# An antibody Fv against a DUF4145 protein

The target is a DUF4145 domain-containing protein from Rhodobacterales, possibly a single domain of it. The site spans a helical stretch near the start of the chain, a central loop and the C-terminal end.

Target sequence: MMRRLAEVLIIDAYTFRSADDLIRDGDGNLKMMNGLLNEIKSGRTFKLSRNAPKFLEDLKLLGDTAAHSRNYITKKRDIDEFSLKFRMLIEELINLS

Starting Fv: VH: EVQLQESGPSLVKPSQTLSLTCSVTGDSISRKGWSWIRKFPGNKLEYMGYINKYGITNYHPSLKSRISITRDTSKNQYYLQLNSVTTEDTATYYCASQPGDVWGAGTTVTVSS VL: DIVLTQSPATLSVTPGDSVSLSCRASQSVGSALHWYQQKSHESPRLLIKYASRLLSGIPSRFSGSGSGTDFTLSINSVETEDFGMYFCQQGYDEPFTFGGGTKLEIK

Co-folded model of the target and the binder:
């Protein structure tokens, strides 16, 4: 859910710039999260805040392991910090879209 | 085929507000971002700002205190307001789609007493 | 603001010549550098996006190269319809900015 929202906004940011060909594979299909992350971290299309690439990695990692592992976020304080970082990321991406 | 057309006054007095309309045909303005760019005498281009598909605006910092970009999706139009104009705002004003692949014809605005 | 410096300011050539126009950024813009043509009494026309990606309908004699801070627009065998102004524009960081332009004129 959170991961899909970030993916949609990354796609919108690239589409806004007519750079959506950079987020497609050789068959013309949109890249999945790992491919989107690699592209956005390249830094070739637009400037990101220094925290955004780091948090995108955290979000990807959570999605890859979260179905069967709950230890990544174990305390209420950790949940609150994650929620804040997620809101900051979404706000940045929507302004880039 | 997307087409853009600017409309508004060609002459504005100093200290007044410049108001321009961009009429868009061939696509819905809610599907894309839209920009205002101006060209000064002497061939200098300035990217004034844009409104994205979510209705969020971004403005050149030098204009931020006096610029407004808005849209009306029911009329398929978006607008520029530039308050407190001076002779330095004399330019040809263009509306354009993001990322700049479709432009209006441009409208020349002179700010003069 | 990222400053784009175009050189030369004016380039006088005969049709059939091949030319290169330079655009230099004050800081890296990655590949987010775009080239526009503007002929007299016309709106700007996007030629190349993201340094090297030619837009549909633009003649193949136009090409672009570069990344980071140094970019080049090349025109192989200039034709009479190519004379006019050429602008680079960065879309990397806000505010988006244009270069000062290069005038391509007939010798």
């Amino acid at each position: 859910m959170m991961r899909r929202l970030a993916e949609v906004l990354i796609i919108d940011a690239y589409t806004f710039r007519s750079a959506d060909d950079l987020i497609r594979d050789g068959d013309g299909n949109l890249k999945m999260m790992n491919g989107l992350l690699n592209e956005i971290k390249s830094g070739r299309t637009f400037k990101l805040s220094r925290n955004a690439p780091k948090f995108l990695e955290d979000l990807k990692l959570l999605g890859d392991t979260a179905a069967h592992s709950r230890n990544y976020i174990t305390k209420k304080r950790d949940i609150d910090e994650f929620s804040l970082k997620f809101r900051m990321l979404i706000e940045e991406l929507i302004n880039l879209s | 085929e997307v087409q853009l057309q600017e409309s508004g006054p060609s002459l504005v007095k100093p200290s007044q507000t410049l108001s321009l309309t961009c009429s868009v045909t061939g696509d819905s303005i809610s599907r894309k971002g839209w920009s205002w760019i101006r060209k000064f005498p002497g061939n200098k281009l300035e990217y004034m700002g844009y409104i994205n598909k979510y209705g969020i605006t971004n403005y050149h910092p030098s204009l931020k205190s006096r610029i407004s970009i808005t849209r009306d999706t029911s009329k398929n139009q978006y607008y520029l307001q530039l308050n407190s104009v001076t002779t330095e705002d004399t330019a040809t004003y263009y509306c354009a789609s993001q990322p700049g692949d479709v432009w209006g014809a441009g409208t020349t605005v002179t700010v003069s007493s | 603001d990222i400053v784009l410096t175009q050189s030369p300011a004016t380039l006088s050539v005969t049709p059939g010549d091949s030319v290169s126009l330079s655009c230099r950024a004050s800081q890296s813009v990655g590949s987010a550098l775009h080239w526009y043509q503007q002929k007299s009494h016309e709106s700007p026309r996007l030629l190349i996006k993201y340094a090297s990606r030619l837009l549909s309908g633009i003649p193949s004699r136009f090409s672009g190269s570069g990344s980071g801070t140094d970019f080049t627009l090349s025109i192989n065998s200039v034709e009479t319809e190519d004379f006019g102004m050429y602008f680079c524009q960065q879309g990397y960081d806000e505010p988006f900015t244009f270069g000062g332009g290069t005038k391509l004129e007939i010798k």

All structures and binding effects here are computational predictions, with no experimental measurements behind them. H: and L: mark the heavy and light chains, unprefixed residues are the target's, and numbering is sequential along each chain.

Initially, the heavy chain covers Asp12, Phe16 and the terminal patch around Ile94 and Ser97. The light chain meets Arg17 through Leu22 and the loop from Gly43 to Lys47. Each step mutates the reference, meaning the best design so far.

## The Asp12 patch and the central loop

Step 1 is H:Y54L + L:G30T. H:Tyr54 lies against Leu9, Asp12 and Ser97 and hydrogen-bonds to Asp12, while L:Gly30 grazes Gly43 and Arg44. Predicted affinity decreases sharply, and no reliable binding mode emerges. Leucine cannot donate a hydrogen bond to Asp12, a plausible cause, though threonine may also fit poorly in place of glycine.

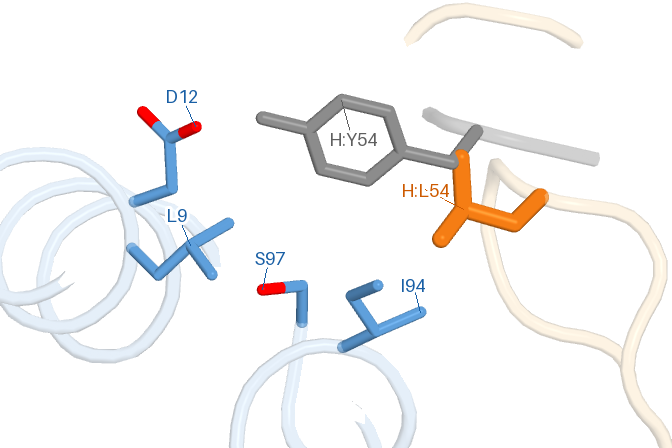
H:Y54L is shown with Leu9, Asp12, Ile94 and Ser97, with the old side chain gray, the new one orange and target residues blue. Here and below, any dashes link polar atoms that lie close in one sampled model; only those that persist from model to model count as bonds in the text.

Step 2, H:Y50F + L:Y92F, removes both hydroxyls. H:Tyr50 rests on Phe16, and L:Tyr92 covers Thr45, Phe46 and Lys47, pairing backbones with Lys47. Predicted affinity is essentially unchanged, so the reference stays. The phenylalanines preserve these contacts, suggesting that ring and backbone do the work here.

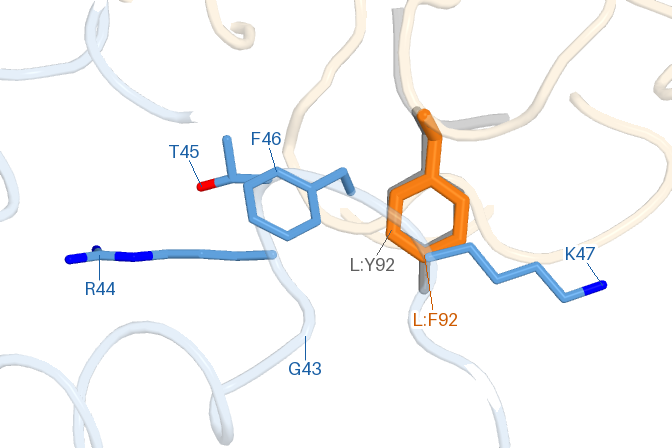
L:Y92F is shown with the loop from Gly43 to Lys47.

Step 3, H:Y54R + H:D101I, replaces the tyrosine at Asp12 and an aspartate with no lasting target contact. The result is expected to be a stronger binder and becomes the reference. H:Arg54 forms a salt bridge with Asp12 and a hydrogen bond to Ser97, although its neighbors lose contacts with Ile94. H:Ile101 only brushes Ser18. Charge pairing is an attractive explanation, but removing the aspartate could also contribute.

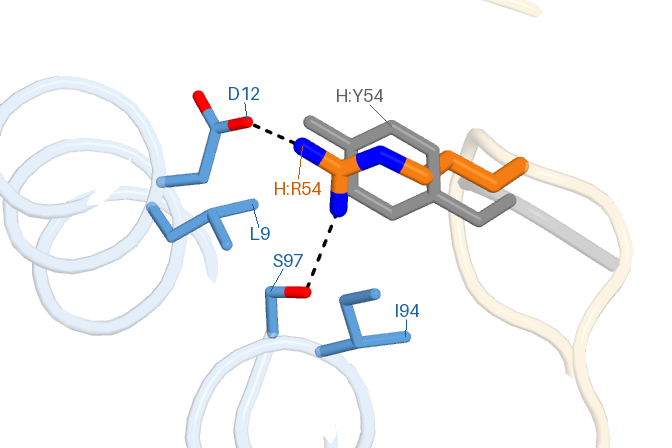
H:Y54R is shown with Leu9, Asp12, Ile94 and Ser97.

Step 4 is H:K53Y + L:R53H + L:D93P, at residues that form salt bridges with Asp12, Asp21 and Lys47, respectively. A much weaker binder is expected. H:Tyr53 hydrogen-bonds to Asp12, but L:His53 hardly reaches Asp21, L:Pro93 disengages, and L:Tyr92 loses its backbone pairing with Lys47. The lost charge pairs probably outweigh the contacts gained elsewhere.

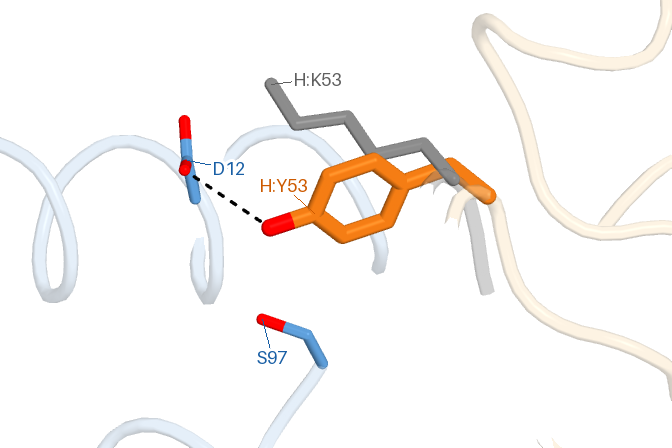
H:K53Y is shown with Asp12 and Ser97.

## Around Phe16 and Arg17

Step 5, H:Y50F + H:Q98E, alters side chains that lean on Phe16. Predicted affinity decreases. Both replacements still touch Phe16, so the contacts do not explain the loss. Since H:Y50F is tolerated in step 2, the new negative charge is the likelier cause.

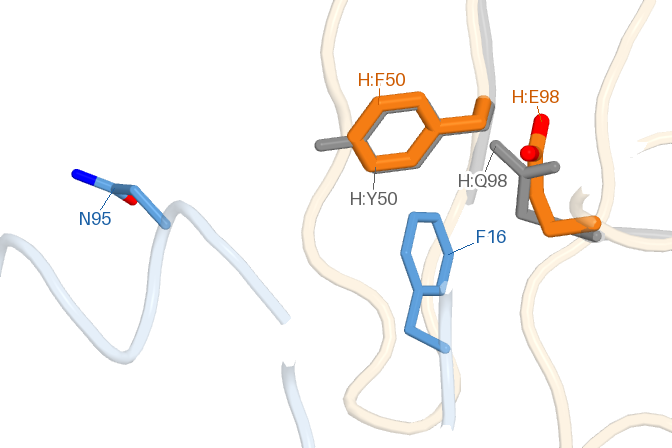
H:Y50F + H:Q98E is shown with Phe16 and Asn95.

Step 6 is H:Q98R + L:A32N. The glutamine sits on Phe16, while L:Ala32 touches Thr45 and pairs backbones with Arg44. Predicted affinity increases, and both mutations are kept. H:Arg98 hydrogen-bonds to the Ser97 backbone and L:Asn32 to that of Thr45. These bonds may compensate for placing H:Arg98 against the like-charged Arg17, and for the bonds to Ser97 that H:Asn52 and H:Arg54 give up.

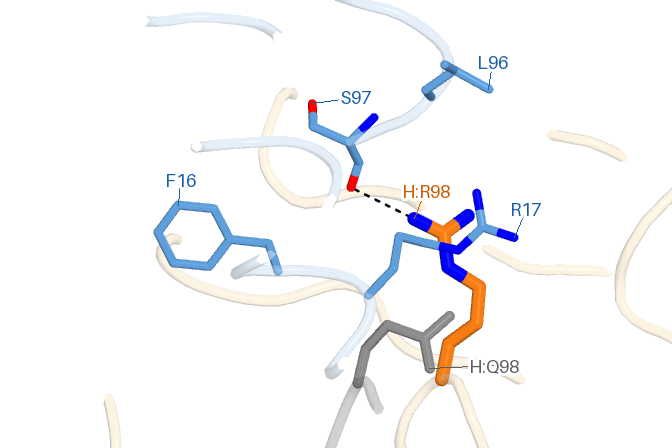
H:Q98R is shown with Phe16, Arg17, Leu96 and Ser97.

## The light-chain tyrosines and Phe16

Step 7 is H:K53T + L:Y92Q. H:Lys53 now lies on Phe16 and Ser97, and L:Tyr92 spreads across the central loop, hydrogen-bonding to the Gly43 backbone. This design is expected to be a far weaker binder. It cannot be placed on the target with any certainty, so lost packing from the lysine or the ring is only an inference.

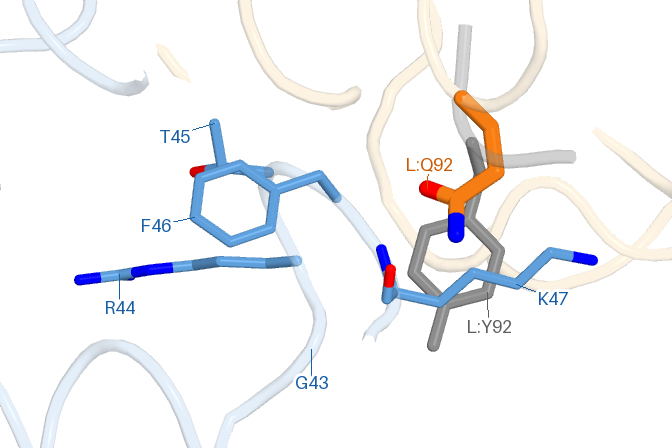
L:Y92Q is shown with Gly43 through Lys47.

In step 8, H:R31T + L:Y50F, the old arginine skims Phe16, while the tyrosine contacts Ala19, Leu22 and Thr45 and hydrogen-bonds to the Arg17 backbone. There is a large decrease in predicted affinity. H:Thr31 still skims Phe16, and L:Phe50 keeps Ala19 and Thr45 but loses Leu22 and the hydrogen bond. That points to the missing hydroxyl, though it is not tested alone.

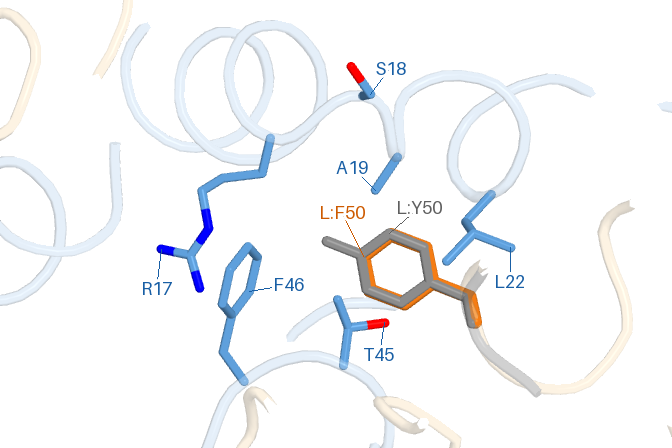
L:Y50F is shown with Arg17, Ala19, Leu22 and Thr45.

## The target's C-terminal end

Step 9 is H:I29S + H:R54Y + H:I56S. H:Ile29 makes no regular contact, H:Arg54 by now rests on Ile94, and H:Ile56 just reaches Ile94 and Asn95. Predicted affinity increases, making this the reference. The restored H:Tyr54 hydrogen-bonds to Asp12 and lies against Ile94 and Ser97, while H:Ser56 bonds to Asn95. H:Asn52 regains its bonds to the Ile94 and Ser97 backbone, and H:Ser29 stays off the target. This polar network probably outweighs the packing that H:Pro99 loses at Arg17 and Ser18.

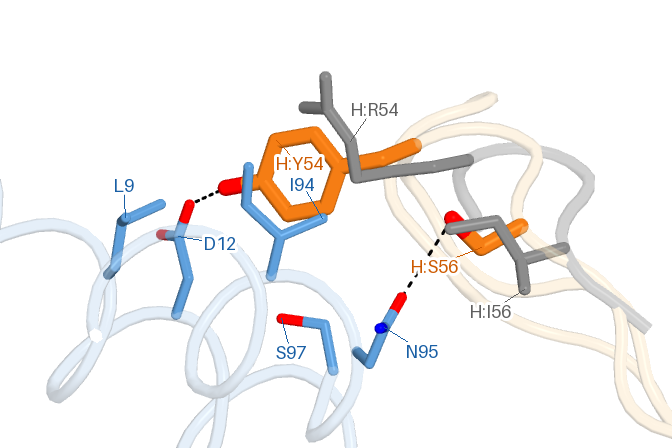
H:R54Y + H:I56S is shown with Asp12, Ile94, Asn95 and Ser97.

Step 10, H:N52R + H:K53W, replaces that backbone-binding asparagine and a lysine that pairs with Asp12 and touches Phe16. Predicted affinity holds about level, and the reference is retained. H:Arg52 bonds to the Asn95 backbone and H:Trp53 sits on Phe16, but the salt bridge and the H:Ser56 bond disappear. Gains and losses seem to cancel.

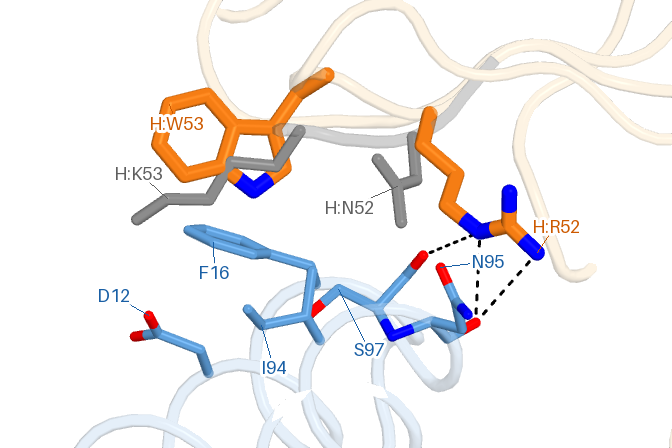
H:N52R + H:K53W is shown with Asp12, Phe16, Ile94, Asn95 and Ser97.

Step 11, H:R98F + L:N32A, changes the residues bonded to the Ser97 and Thr45 backbones. A weaker binder is expected. H:Phe98 settles against Phe16 and Arg17, and L:Ala32 resumes its backbone pairing with Arg44. As in step 6, the polar pair fares better, presumably through its hydrogen bonds, though the two positions' shares remain unresolved.

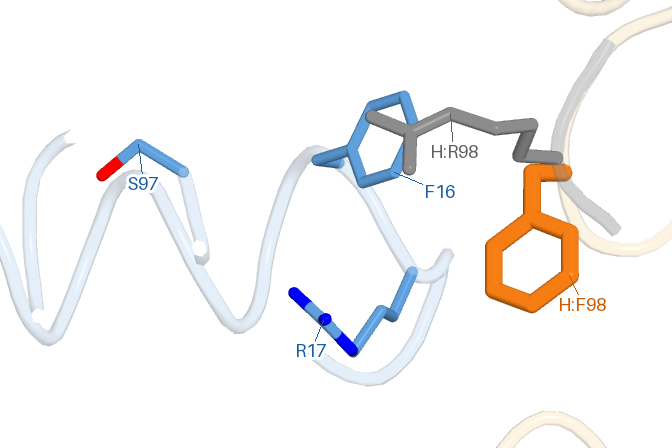
H:R98F is shown with Phe16, Arg17 and Ser97.

## Along the central loop

Step 12 is L:G30Y + L:Y50L. The glycine lies at the fringe of Gly43 and Arg44, and the tyrosine holds the Arg17 backbone while touching Ala19 and Thr45. Predicted affinity decreases steeply. L:Tyr30 gains contact with Arg44, but L:Leu50 retains only Ala19, and H:Arg98 loses its bond to Ser97. Together with step 8, this suggests that the bond to Arg17 matters.

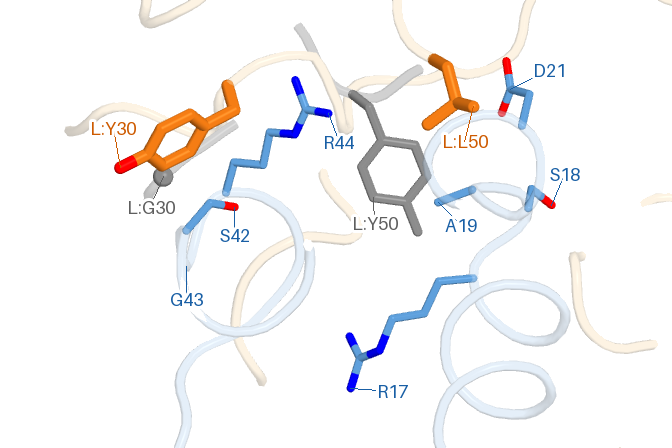
L:G30Y + L:Y50L is shown with Arg17, Ala19, Gly43 and Arg44.

Step 13, L:G30N + L:Y92A, changes the same glycine and the tyrosine covering Gly43, Thr45, Phe46 and Lys47. The variant is expected to be a much weaker binder, and its modelled complex is too uncertain to read. Alanine probably leaves the loop uncovered, although replacing the glycine may add to the cost.

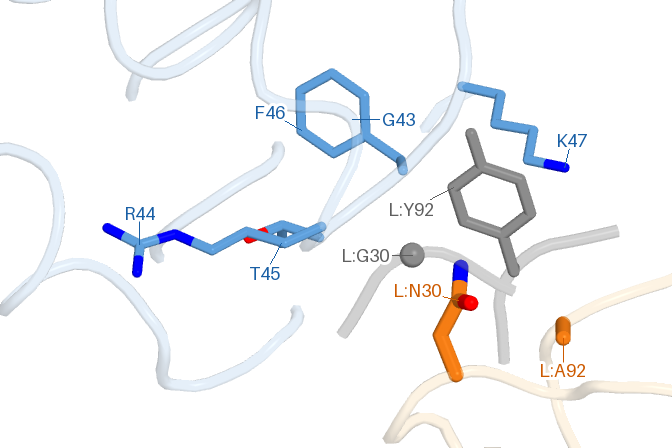
L:G30N + L:Y92A is shown with the loop from Gly43 to Lys47.

Step 14, H:N52Q + L:Y92L, lengthens the asparagine bonded to Ile94 and Ser97 and makes the loop-covering residue aliphatic. Predicted affinity decreases greatly, with no dependable docking geometry. Leucine may be a poor substitute for a flat ring, or glutamine may overshoot the backbone.

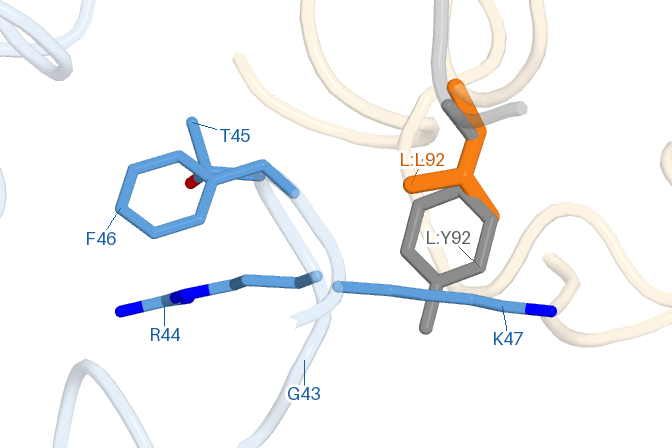
L:Y92L is shown with Gly43 through Lys47.

Step 15 is H:Y50K + L:N32K. H:Tyr50 now only grazes Asn95 and Ser97, while L:Asn32 bonds to the Thr45 backbone. A far weaker binder is expected, and no trustworthy complex results. L:Lys32 might be repelled by Arg17 and Arg44, and either lysine could be costly to bury.

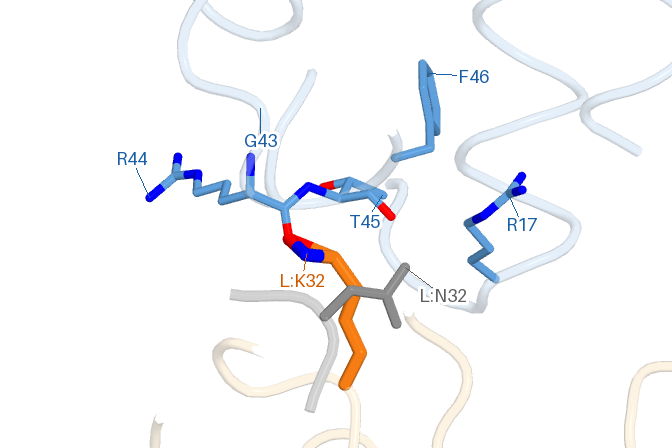
L:N32K is shown with Arg17 and Gly43 through Phe46.

## The whole interface

The best design overall comes from step 9 and is expected to be a much stronger binder than the start, with a well-defined predicted interface. It carries H:I29S + H:I56S + H:Q98R + H:D101I + L:A32N.

Final Fv: VH: EVQLQESGPSLVKPSQTLSLTCSVTGDSSSRKGWSWIRKFPGNKLEYMGYINKYGSTNYHPSLKSRISITRDTSKNQYYLQLNSVTTEDTATYYCASRPGIVWGAGTTVTVSS VL: DIVLTQSPATLSVTPGDSVSLSCRASQSVGSNLHWYQQKSHESPRLLIKYASRLLSGIPSRFSGSGSGTDFTLSINSVETEDFGMYFCQQGYDEPFTFGGGTKLEIK

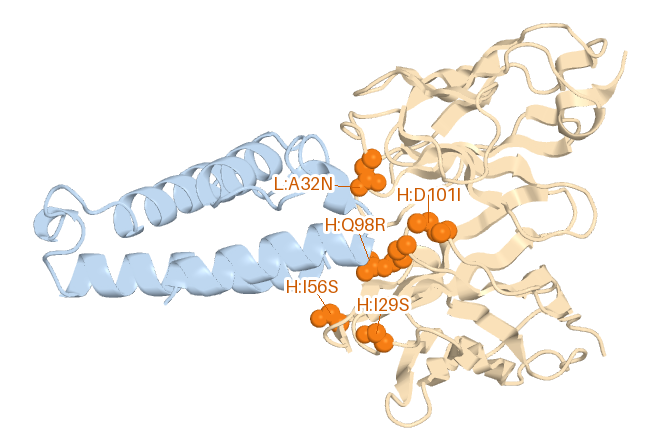
The final complex is shown with the target pale blue, the binder pale orange and side chains that differ from the start as orange spheres.

Because the mutations come in groups, preferences at single positions are inferences. On the light chain, the predictions favor L:Tyr50 with its hydroxyl at the Arg17 backbone, an aromatic ring at L:92 across the central loop, and a neutral amide at L:32 for the Thr45 backbone. They also favor keeping L:Arg53 and L:Asp93 opposite Asp21 and Lys47.

On the heavy chain, they favor a long hydrogen-bond donor, tyrosine or arginine, at H:54 near Asp12, with H:Asn52, H:Ser56 and H:Arg98 bonding to the C-terminal end. H:Lys53 suits Asp12 and Phe16, though arginine and tryptophan together at H:52 and H:53 do about as well.

The predictions disfavor designs that strip the hydroxyl from L:50 or the ring from L:92, put leucine at H:54 or glutamate at H:98, introduce lysines at H:50 and L:32, or abandon the salt bridges together. Every design replacing L:Gly30 also fares poorly, but each loses an interface tyrosine too, so the glycine's own role remains open.